# Reviewing a helical minibinder against an Arm DNA-binding domain

## The starting design

The starting design was a 77-residue minibinder with three helices, set against an Arm DNA-binding domain-containing protein from Bacteroidales. All structures and binding effects described here were predicted by computer rather than measured in a laboratory.

Target sequence: MSRSTFKVLFYVNGSKEKDGIVPIMGRVTINGTVSQFSCKQSIPKTLWDVKGNKAKGKGKEARDINLVLDNIKAQIIKHYQRISDREAFVTAEMLRNAYWKSHSTLTLLAKQDLPTLAII

Starting binder: DEFVEGISALLDAAEKDPSPEMLLHLMIMLIIMAMVLNEAAAAGLEDSEETKEYRRLYNEYDKRFDEIRARYKAAQQ

Predicted starting complex, target first:
């Protein structure tokens, strides 16, 4: 029985450059199945560290982008590791269920609309 | 389905009053949907009715997220 394999990395899509700005993409690999996604962030091409797979420099923009990327990676790795401690294989559906279990409280709070008082 | 209902509810809330925390959670949930779809495709289930409906929902939710994100960024300038 093979152990599950897992990899997460970020990169920029240079083919979508506009005015020196490139979108940041992510790639997750689980058991050889690759999922690519947009990180919904864009960065000046000159601020991207190709070898380090992150924003470079000490400015606020670089720190804010790296914080978002680090949070995405940390959440995926956290749930992957929790499942892999108990299971021989990790699937995307297991990650979905684990993430939902951990974060359903935030979603439930978002479903609570503040009541609008009726004006008689 | 609870997961899908959760994304829909969070999108509705974020359309009214987004926060950085909501947007981050939405991004991660959409990434997970993409991973589920790619896993289904790898298993040969891309043409199943369930996978096609999940793909349709993913495309809708991803587009709605892009619109919310764009409005949020515009408001921050």
């Amino acid at each position: 029985m093979s152990r599950s394999t897992f990899k997460v990395l970020f990169y920029v899509n240079g083919s979508k450059e506009k005015d020196g700005i490139v979108p940041i993409m992510g790639r997750v690999t689980i058991n050889g199945t690759v999922s690519q996604f947009s990180c919904k962030q864009s960065i000046p091409k000159t601020l991207w560290d190709v070898k380090g797979n992150k924003a470079k420099g000490k400015g606020k923009e670089a720190r804010d982008i790296n914080l978002v990327l680090d949070n995405i990676k940390a959440q995926i790795i956290k749930h992957y590791q929790r499942i892999s401690d108990r299971e021989a294989f990790v699937t995307a559906e297991m990650l979905r269920n684990a993430y939902w279990k951990s974060h359903s409280t935030l979603t439930l709070l978002a479903k609570q609309d503040l009541p609008t008082l009726a004006i008689i | 389905d609870e997961f899908v209902e959760g994304i829909s509810a969070l999108l509705d809330a974020a359309e009214k009053d987004p926060s950085p925390e909501m947007l981050l959670h939405l991004m991660i949930m959409l990434i997970i949907m993409a991973m589920v779809l790619n896993e289904a495709a790898a298993a040969g289930l891309e043409d199943s009715e369930e996978t096609k409906e999940y793909r349709r929902l993913y495309n809708e939710y991803d587009k709605r997220f892009d619109e919310i994100r764009a409005r949020y960024k515009a408001a921050q300038q």

Helix 2 of the binder supplied most of the interface. Its Met27, Ile28, Met29, Ile31, Ile32, Met35 and Val36 lay across a surface formed by the target's strands and helices, including Val28, Phe37, Ile72, Arg96, Tyr99 and Trp100. Helix 1 reached the target's Trp100 and Lys111, while Asp62 and Asp66 on helix 3 formed salt bridges with the target's Lys40.

Each mutant was built from the best design so far and compared with it. All swaps were in the binder.

## I32R and V36A

On helix 2, Ile32 had rested against the target's Arg96 and Tyr99, and Val36 against its Ala92, Glu93 and Arg96. Replacing them with arginine and alanine was predicted to be severely damaging. No reliable bound arrangement emerged, and the starting design stayed. A positive charge beside target Arg96 and the loss of nonpolar bulk were both plausible causes.

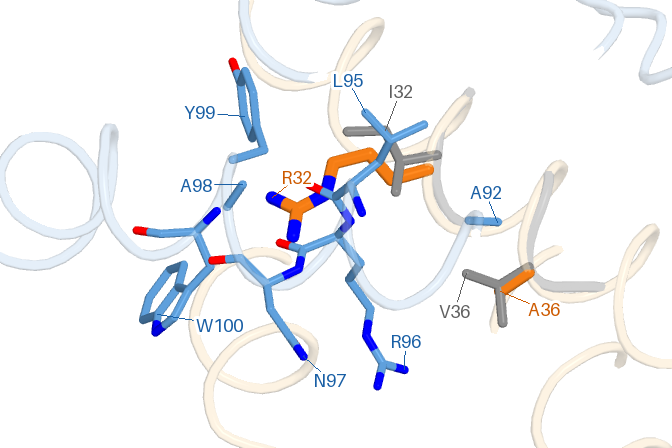
I32R and V36A are laid onto the earlier design's pose near target Ala92, Arg96 and Tyr99, with old side chains gray, new ones orange and target residues blue. The close-ups each come from a single predicted structure, whose polar contacts are dashed; the text goes by what most predictions agree on, which may be fewer bonds.

## A34K

Ala34, on helix 2, had only grazed the target's Ser35. The swap to lysine was predicted to be advantageous, and this mutant became the best design so far. Lys34 lay along target Gln36 and hydrogen-bonded to its backbone, probably because a long side chain with a terminal amine could reach a strand that alanine could not. The binder also gained contacts with the target's C-terminal Leu117 and Ile120.

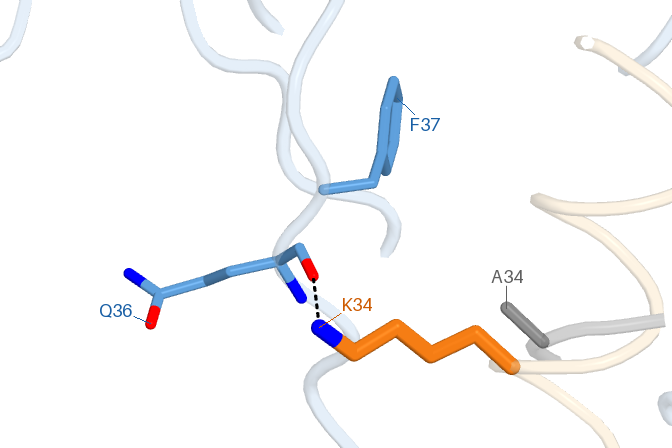
A34K is shown with target Gln36 and Phe37.

## E21L and D66E

Glu21, early in helix 2, had touched target Leu114, and Asp66 on helix 3 had paired with target Lys40. Changing them to leucine and glutamate proved heavily damaging in the prediction and was not kept. The complex could not be modelled with confidence. Glutamate preserved the charge at 66, but its extra length may have spoiled the salt bridge; the leucine could equally have been responsible.

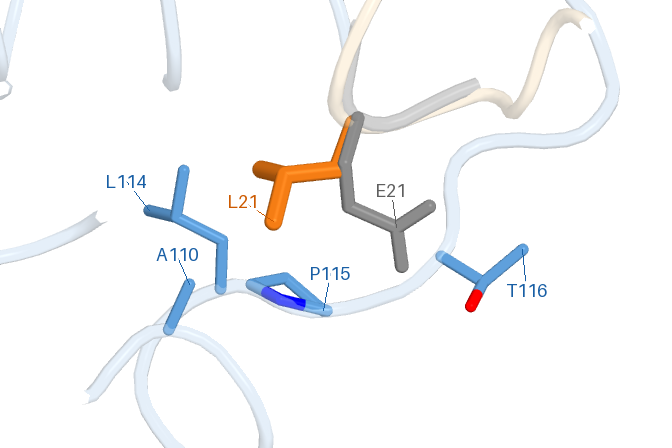
E21L is laid onto the earlier design's pose near target Ala110, Leu114 and Pro115.

## E2G and A42Q

Glu2 on helix 1 had leaned on target Trp100, while Ala42 on helix 2 had skimmed target Thr33. With glycine and glutamine in their places, the predicted effect was very damaging. This mutant had no dependable placement and was set aside. Glycine removes a side chain and can fray a helix, but such modest contacts did not readily explain so large a loss.

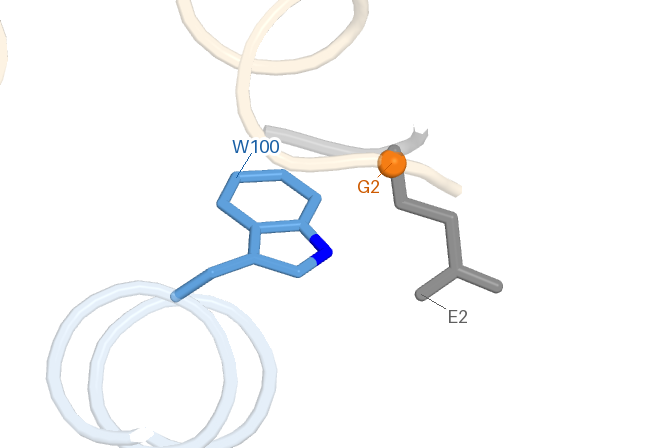
E2G is laid onto the earlier design's pose beside target Trp100.

## M35R and K73L

Met35 on helix 2 had contacted target Val28, and Lys73 on helix 3 had hydrogen-bonded to the backbone of target Ile119. The swaps to arginine and leucine were predicted to be severely damaging and were dropped. The binding mode became uncertain. Arginine would have brought charge to a nonpolar patch, and leucine's side chain could not have replaced the hydrogen bond.

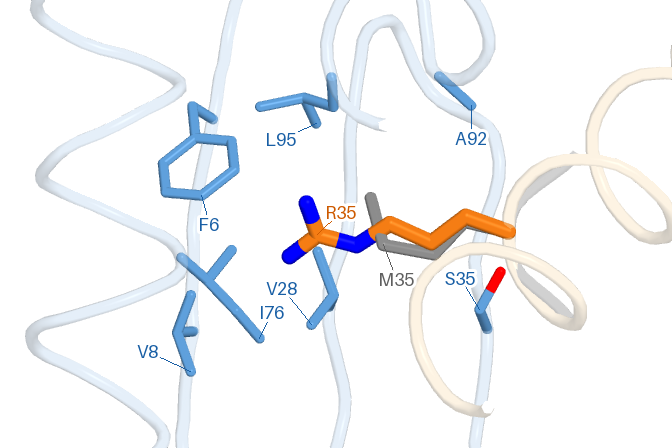
M35R is laid onto the earlier design's pose near target Val28, Ser35 and Leu95.

## M27L and I32F

In this helix 2 pair, Met27 had touched the target's Cys39, Lys40, Ile72 and Ile120, and Ile32 its Arg96 and Tyr99. Leucine and phenylalanine together were predicted to be advantageous, and both were carried forward. Phe32 kept the old partners and added target Ile76 and Leu95, while Leu27 retained only Cys39 and Lys40. The ring appeared to fill a hydrophobic recess more completely, although neither swap was tested alone.

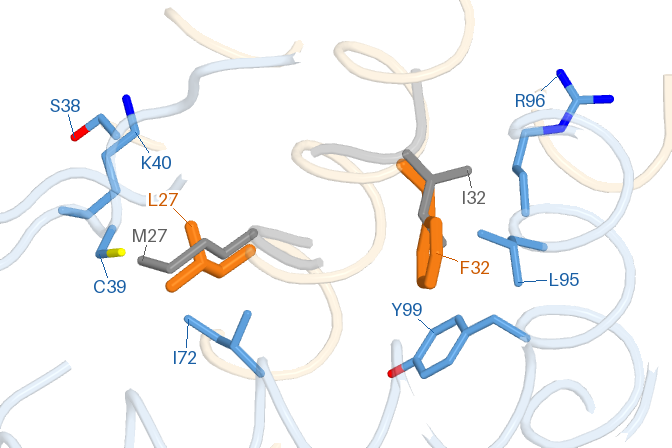
M27L and I32F are shown with target Cys39, Lys40, Leu95, Arg96 and Tyr99.

## V36Y

Val36 had sat against Ala92, Glu93 and Arg96 on a target helix. Tyrosine there was predicted to be damaging, so valine remained. Tyr36 still met Glu93 and Arg96 but lost Ala92. Elsewhere, binder Phe3 left target Trp100, and new contacts, including a salt bridge from binder Asp17 to target Lys111, did not compensate. The ring was probably too large for this close approach between helices.

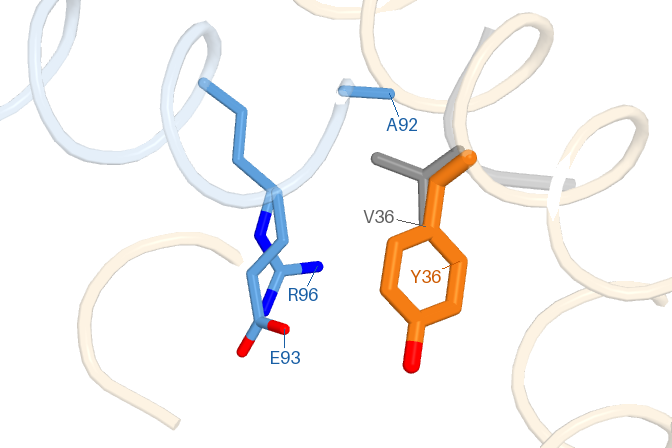
V36Y is shown with target Ala92, Glu93 and Arg96.

## L27P and K34R

Leu27 had contacted target Cys39 and Lys40, and Lys34 had bonded to the backbone of target Gln36. The prediction for proline and arginine at these sites was damaging, and neither was adopted. The binder shifted: Pro27 touched only Lys40, and Arg34 lay against target Phe37 without the hydrogen bond. Binder Leu24 and Ile28 also lost target Asn71 and Gln75. Proline may have distorted helix 2, though arginine's share was unresolved.

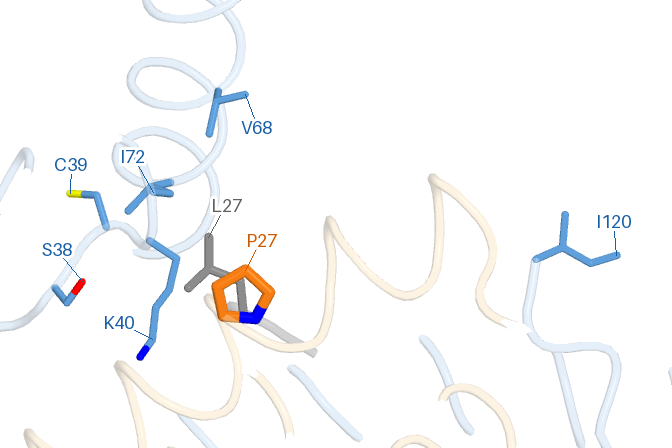
L27P is shown with target Cys39, Lys40 and Ile72.

## P20E and F32H

Pro20, at the start of helix 2, had brushed the target's C-terminal tail, whereas Phe32 had nestled among its Ile76, Leu95, Arg96 and Tyr99. Introducing glutamate and histidine was predicted to be highly damaging, and the pair was discarded. No trustworthy complex was obtained. A polar histidine ring likely suited the greasy recess poorly, but losing the proline may also have mattered.

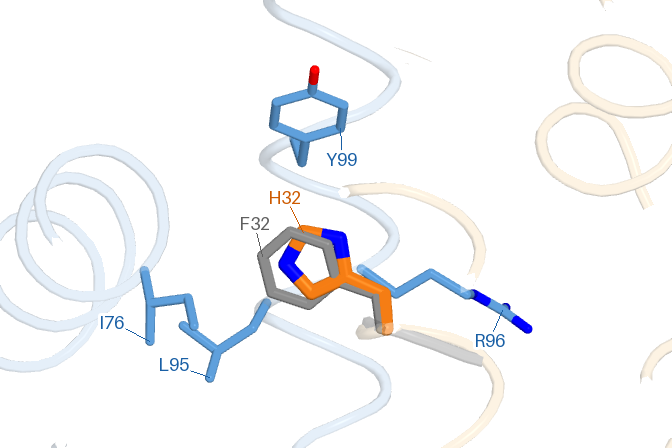
F32H is laid onto the earlier design's pose among target Ile76, Leu95, Arg96 and Tyr99.

## E21T and L23V

Glu21 and Leu23, early in helix 2, had touched target Leu114 and Ile120 respectively. Threonine and valine were predicted to be tolerated, with no real gain, so the best design so far was unchanged. Thr21 hydrogen-bonded to the backbone of target Gln112, and Val23 still reached Ile120. This edge of the interface seemed to accept some variation.

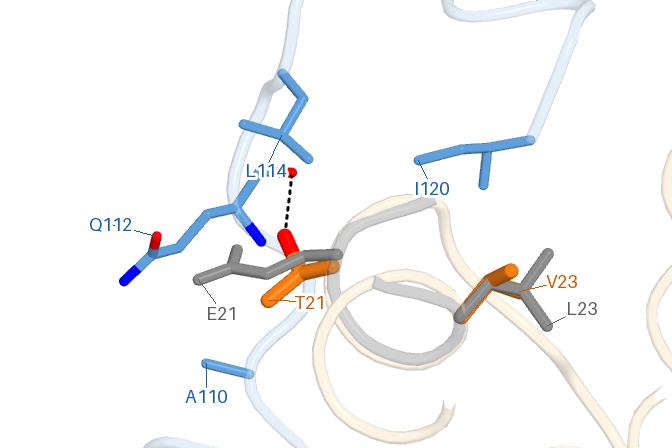
E21T and L23V are shown with target Gln112, Leu114 and Ile120.

## I28W

Ile28, in the middle of helix 2, had fitted among the target's Ile72, Gln75 and Tyr99. Tryptophan was predicted to be strongly damaging and was rejected. It touched the same three residues, but binder Leu24 lost target Asn71 and Phe32 lost target Ile76. The bulky indole probably propped the helix away from the surface, costing its neighbors their fit.

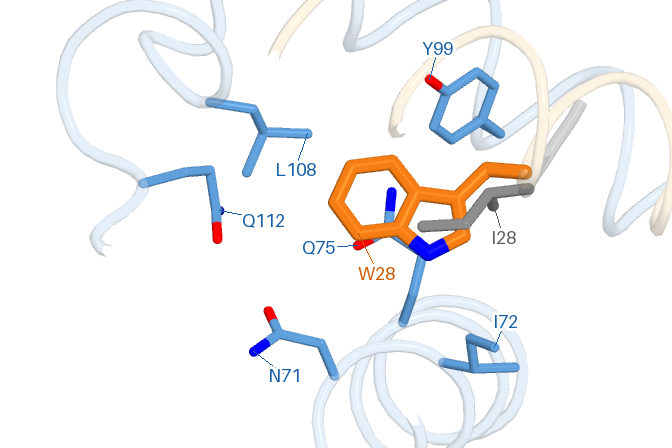
I28W is shown with target Ile72, Gln75 and Tyr99.

## N38D and R69Q

Asn38 on helix 2 had hydrogen-bonded to target Ser35. Arg69 on helix 3 had bonded to the backbone of target Lys40 and touched both that residue and Ile120. The swaps to aspartate and glutamine were predicted to be advantageous, giving a new best design so far. Both hydrogen bonds persisted, and binder Glu2, Ala9 and Leu27 picked up target Trp100, Lys111 and Ile72. Each swap made the binder more negative, which may have suited this lysine- and arginine-rich target, but their contributions were not separated.

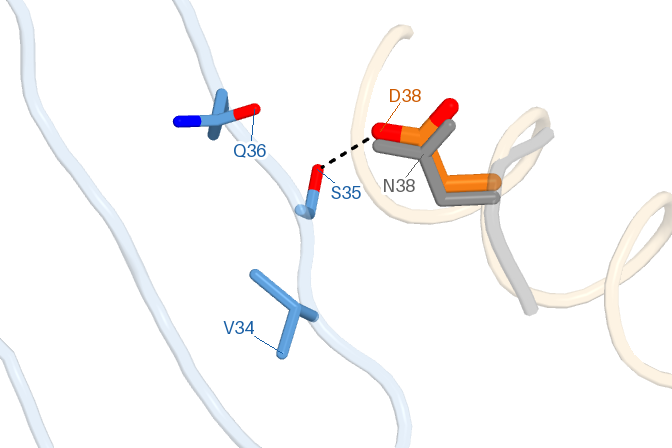
N38D is shown with target Val34, Ser35 and Gln36.

## Q69M

Gln69 had hydrogen-bonded to the backbone of target Lys40. Methionine was tolerated in the prediction, leaving matters about level, and glutamine was retained. Met69 made only glancing contact with Lys40, which suggested that the hydrogen bond contributed little.

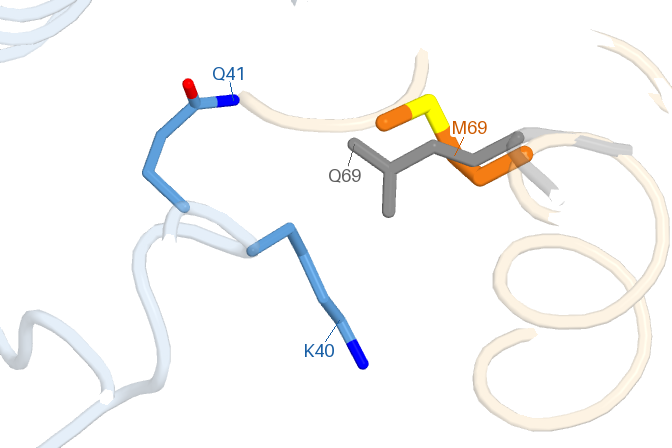
Q69M is shown with target Lys40 and Gln41.

## L27F and F65R

Leu27 had lain against target Cys39, Lys40 and Ile72, and Phe65 on helix 3 against that same lysine. Phenylalanine at 27 with arginine at 65 was predicted to be severely damaging and went no further. Phe27 added target Ser38, but Arg65 scarcely reached Lys40. Binder Ile31 lost target Ile72, and Gln69 lost its hydrogen bond. Crowding at 27, repulsion between Arg65 and target Lys40, or both could have been responsible.

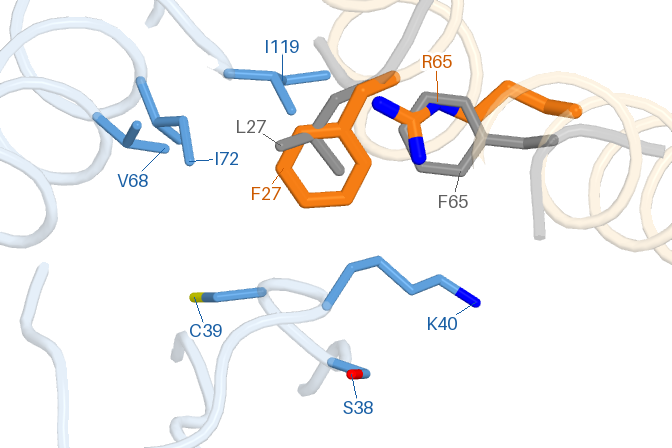
L27F and F65R are shown with target Ser38, Cys39, Lys40 and Ile72.

## M22A and I31M

On helix 2, Met22 had been at the fringe of target Ala110, while Ile31 had pressed against target Phe37 and Ile72. Alanine and methionine were predicted to be tolerated, without an improvement to carry forward. Ala22 had no lasting target contact, and Met31 kept both partners while adding target Ile76. A flexible hydrophobic chain apparently served about as well as a branched one.

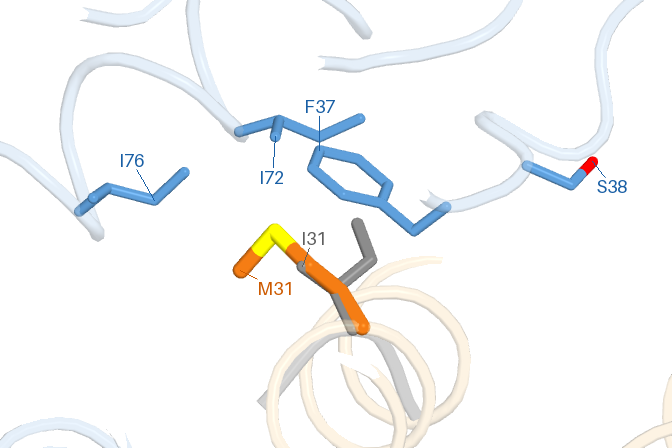
I31M is shown with target Phe37, Ile72 and Ile76.

## D1N and A42F

The binder's N-terminal Asp1 had made slight contact with target Arg96, and Ala42 had touched target Thr33. Asparagine and phenylalanine made little predicted difference: they were tolerated but not kept. Asn1 had no consistent partner, and Phe42 still met only Thr33. There was probably room for the ring but no pocket to reward it.

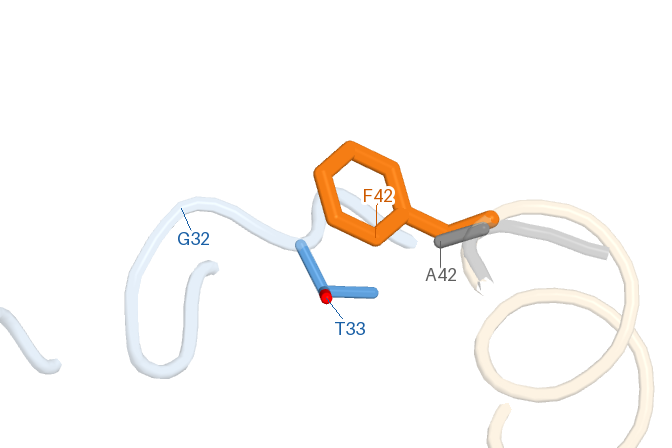
A42F is shown with target Gly32 and Thr33.

## F32I and K34A

Phe32 had contacted target Ile76, Leu95, Arg96 and Tyr99, and Lys34 the backbone of target Gln36. Restoring the original isoleucine and alanine was predicted to be damaging, so phenylalanine and lysine stayed. Ile32 no longer reached Ile76 or Leu95, and Ala34 merely brushed target Ser35. This was consistent with the earlier gains coming from greater reach at these positions.

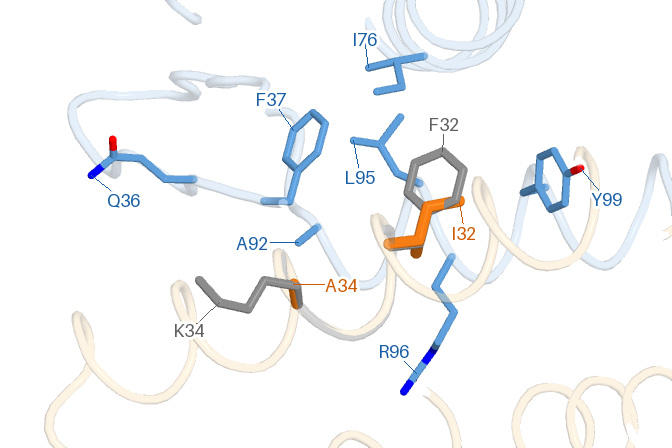
F32I and K34A are shown with target Gln36, Ile76, Leu95, Arg96 and Tyr99.

## K34E and M35R

Lys34 had bonded to the backbone of target Gln36, and Met35 had rested on target Val28 and Ser35. For glutamate and arginine, the predicted result was damaging, and the best design so far stood. Glu34 hardly engaged the target. Arg35 touched target Val28 and Phe37 and hydrogen-bonded to Ser35 and the Gln36 backbone, while binder Leu27 lost target Ile72. The new bonds may not have repaid the loss of lysine and the cost of placing charge against nonpolar residues.

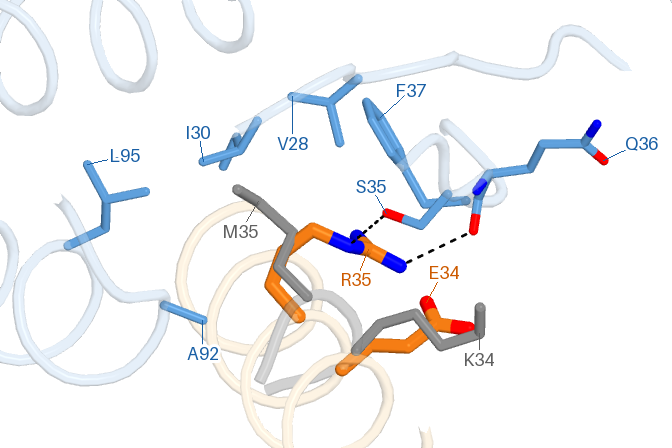
K34E and M35R are shown with target Val28, Ser35, Gln36 and Phe37.

## The resulting design

The best design overall carried M27L, I32F, A34K, N38D and R69Q. It was predicted to be far better than the start, with a confidently modelled interface.

Final binder: DEFVEGISALLDAAEKDPSPEMLLHLLIMLIFMKMVLDEAAAAGLEDSEETKEYRRLYNEYDKRFDEIQARYKAAQQ

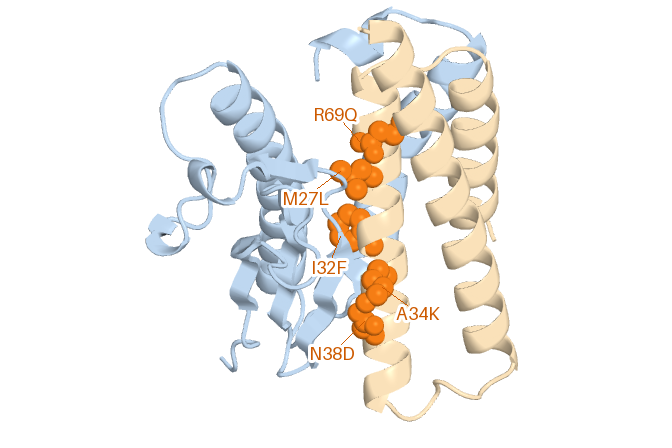
The whole final complex is shown with the target pale blue, the binder pale orange and the side chains that differ from the start as orange spheres.

## What this target wants

The predictions favored a hydrophobic face on binder helix 2, closely matched in size to the target. Phenylalanine at 32 reached target Ile76 and Leu95, whereas its neighbors did best at moderate size: leucine at 27, isoleucine at 28, isoleucine or methionine at 31, methionine at 35 and valine at 36.

Around that core, the predictions favored lysine at 34 for the target's Gln36 backbone, and aspartate at 38, beside target Ser35, together with an uncharged residue at 69. Binder Asp62, Phe65 and Asp66 surrounded target Lys40 in the best design, although none was tested alone. Binder positions 1, 21, 22, 23 and 42 accepted some swaps without predicted benefit.

The clearest things to avoid were tryptophan at 28 and tyrosine at 36. Paired swaps also argued, less directly, against polar or charged residues at 32 and 35, proline or phenylalanine at 27, and arginine at 65. Additional contacts counted for little in the predictions when they came at the expense of the central helix's fit.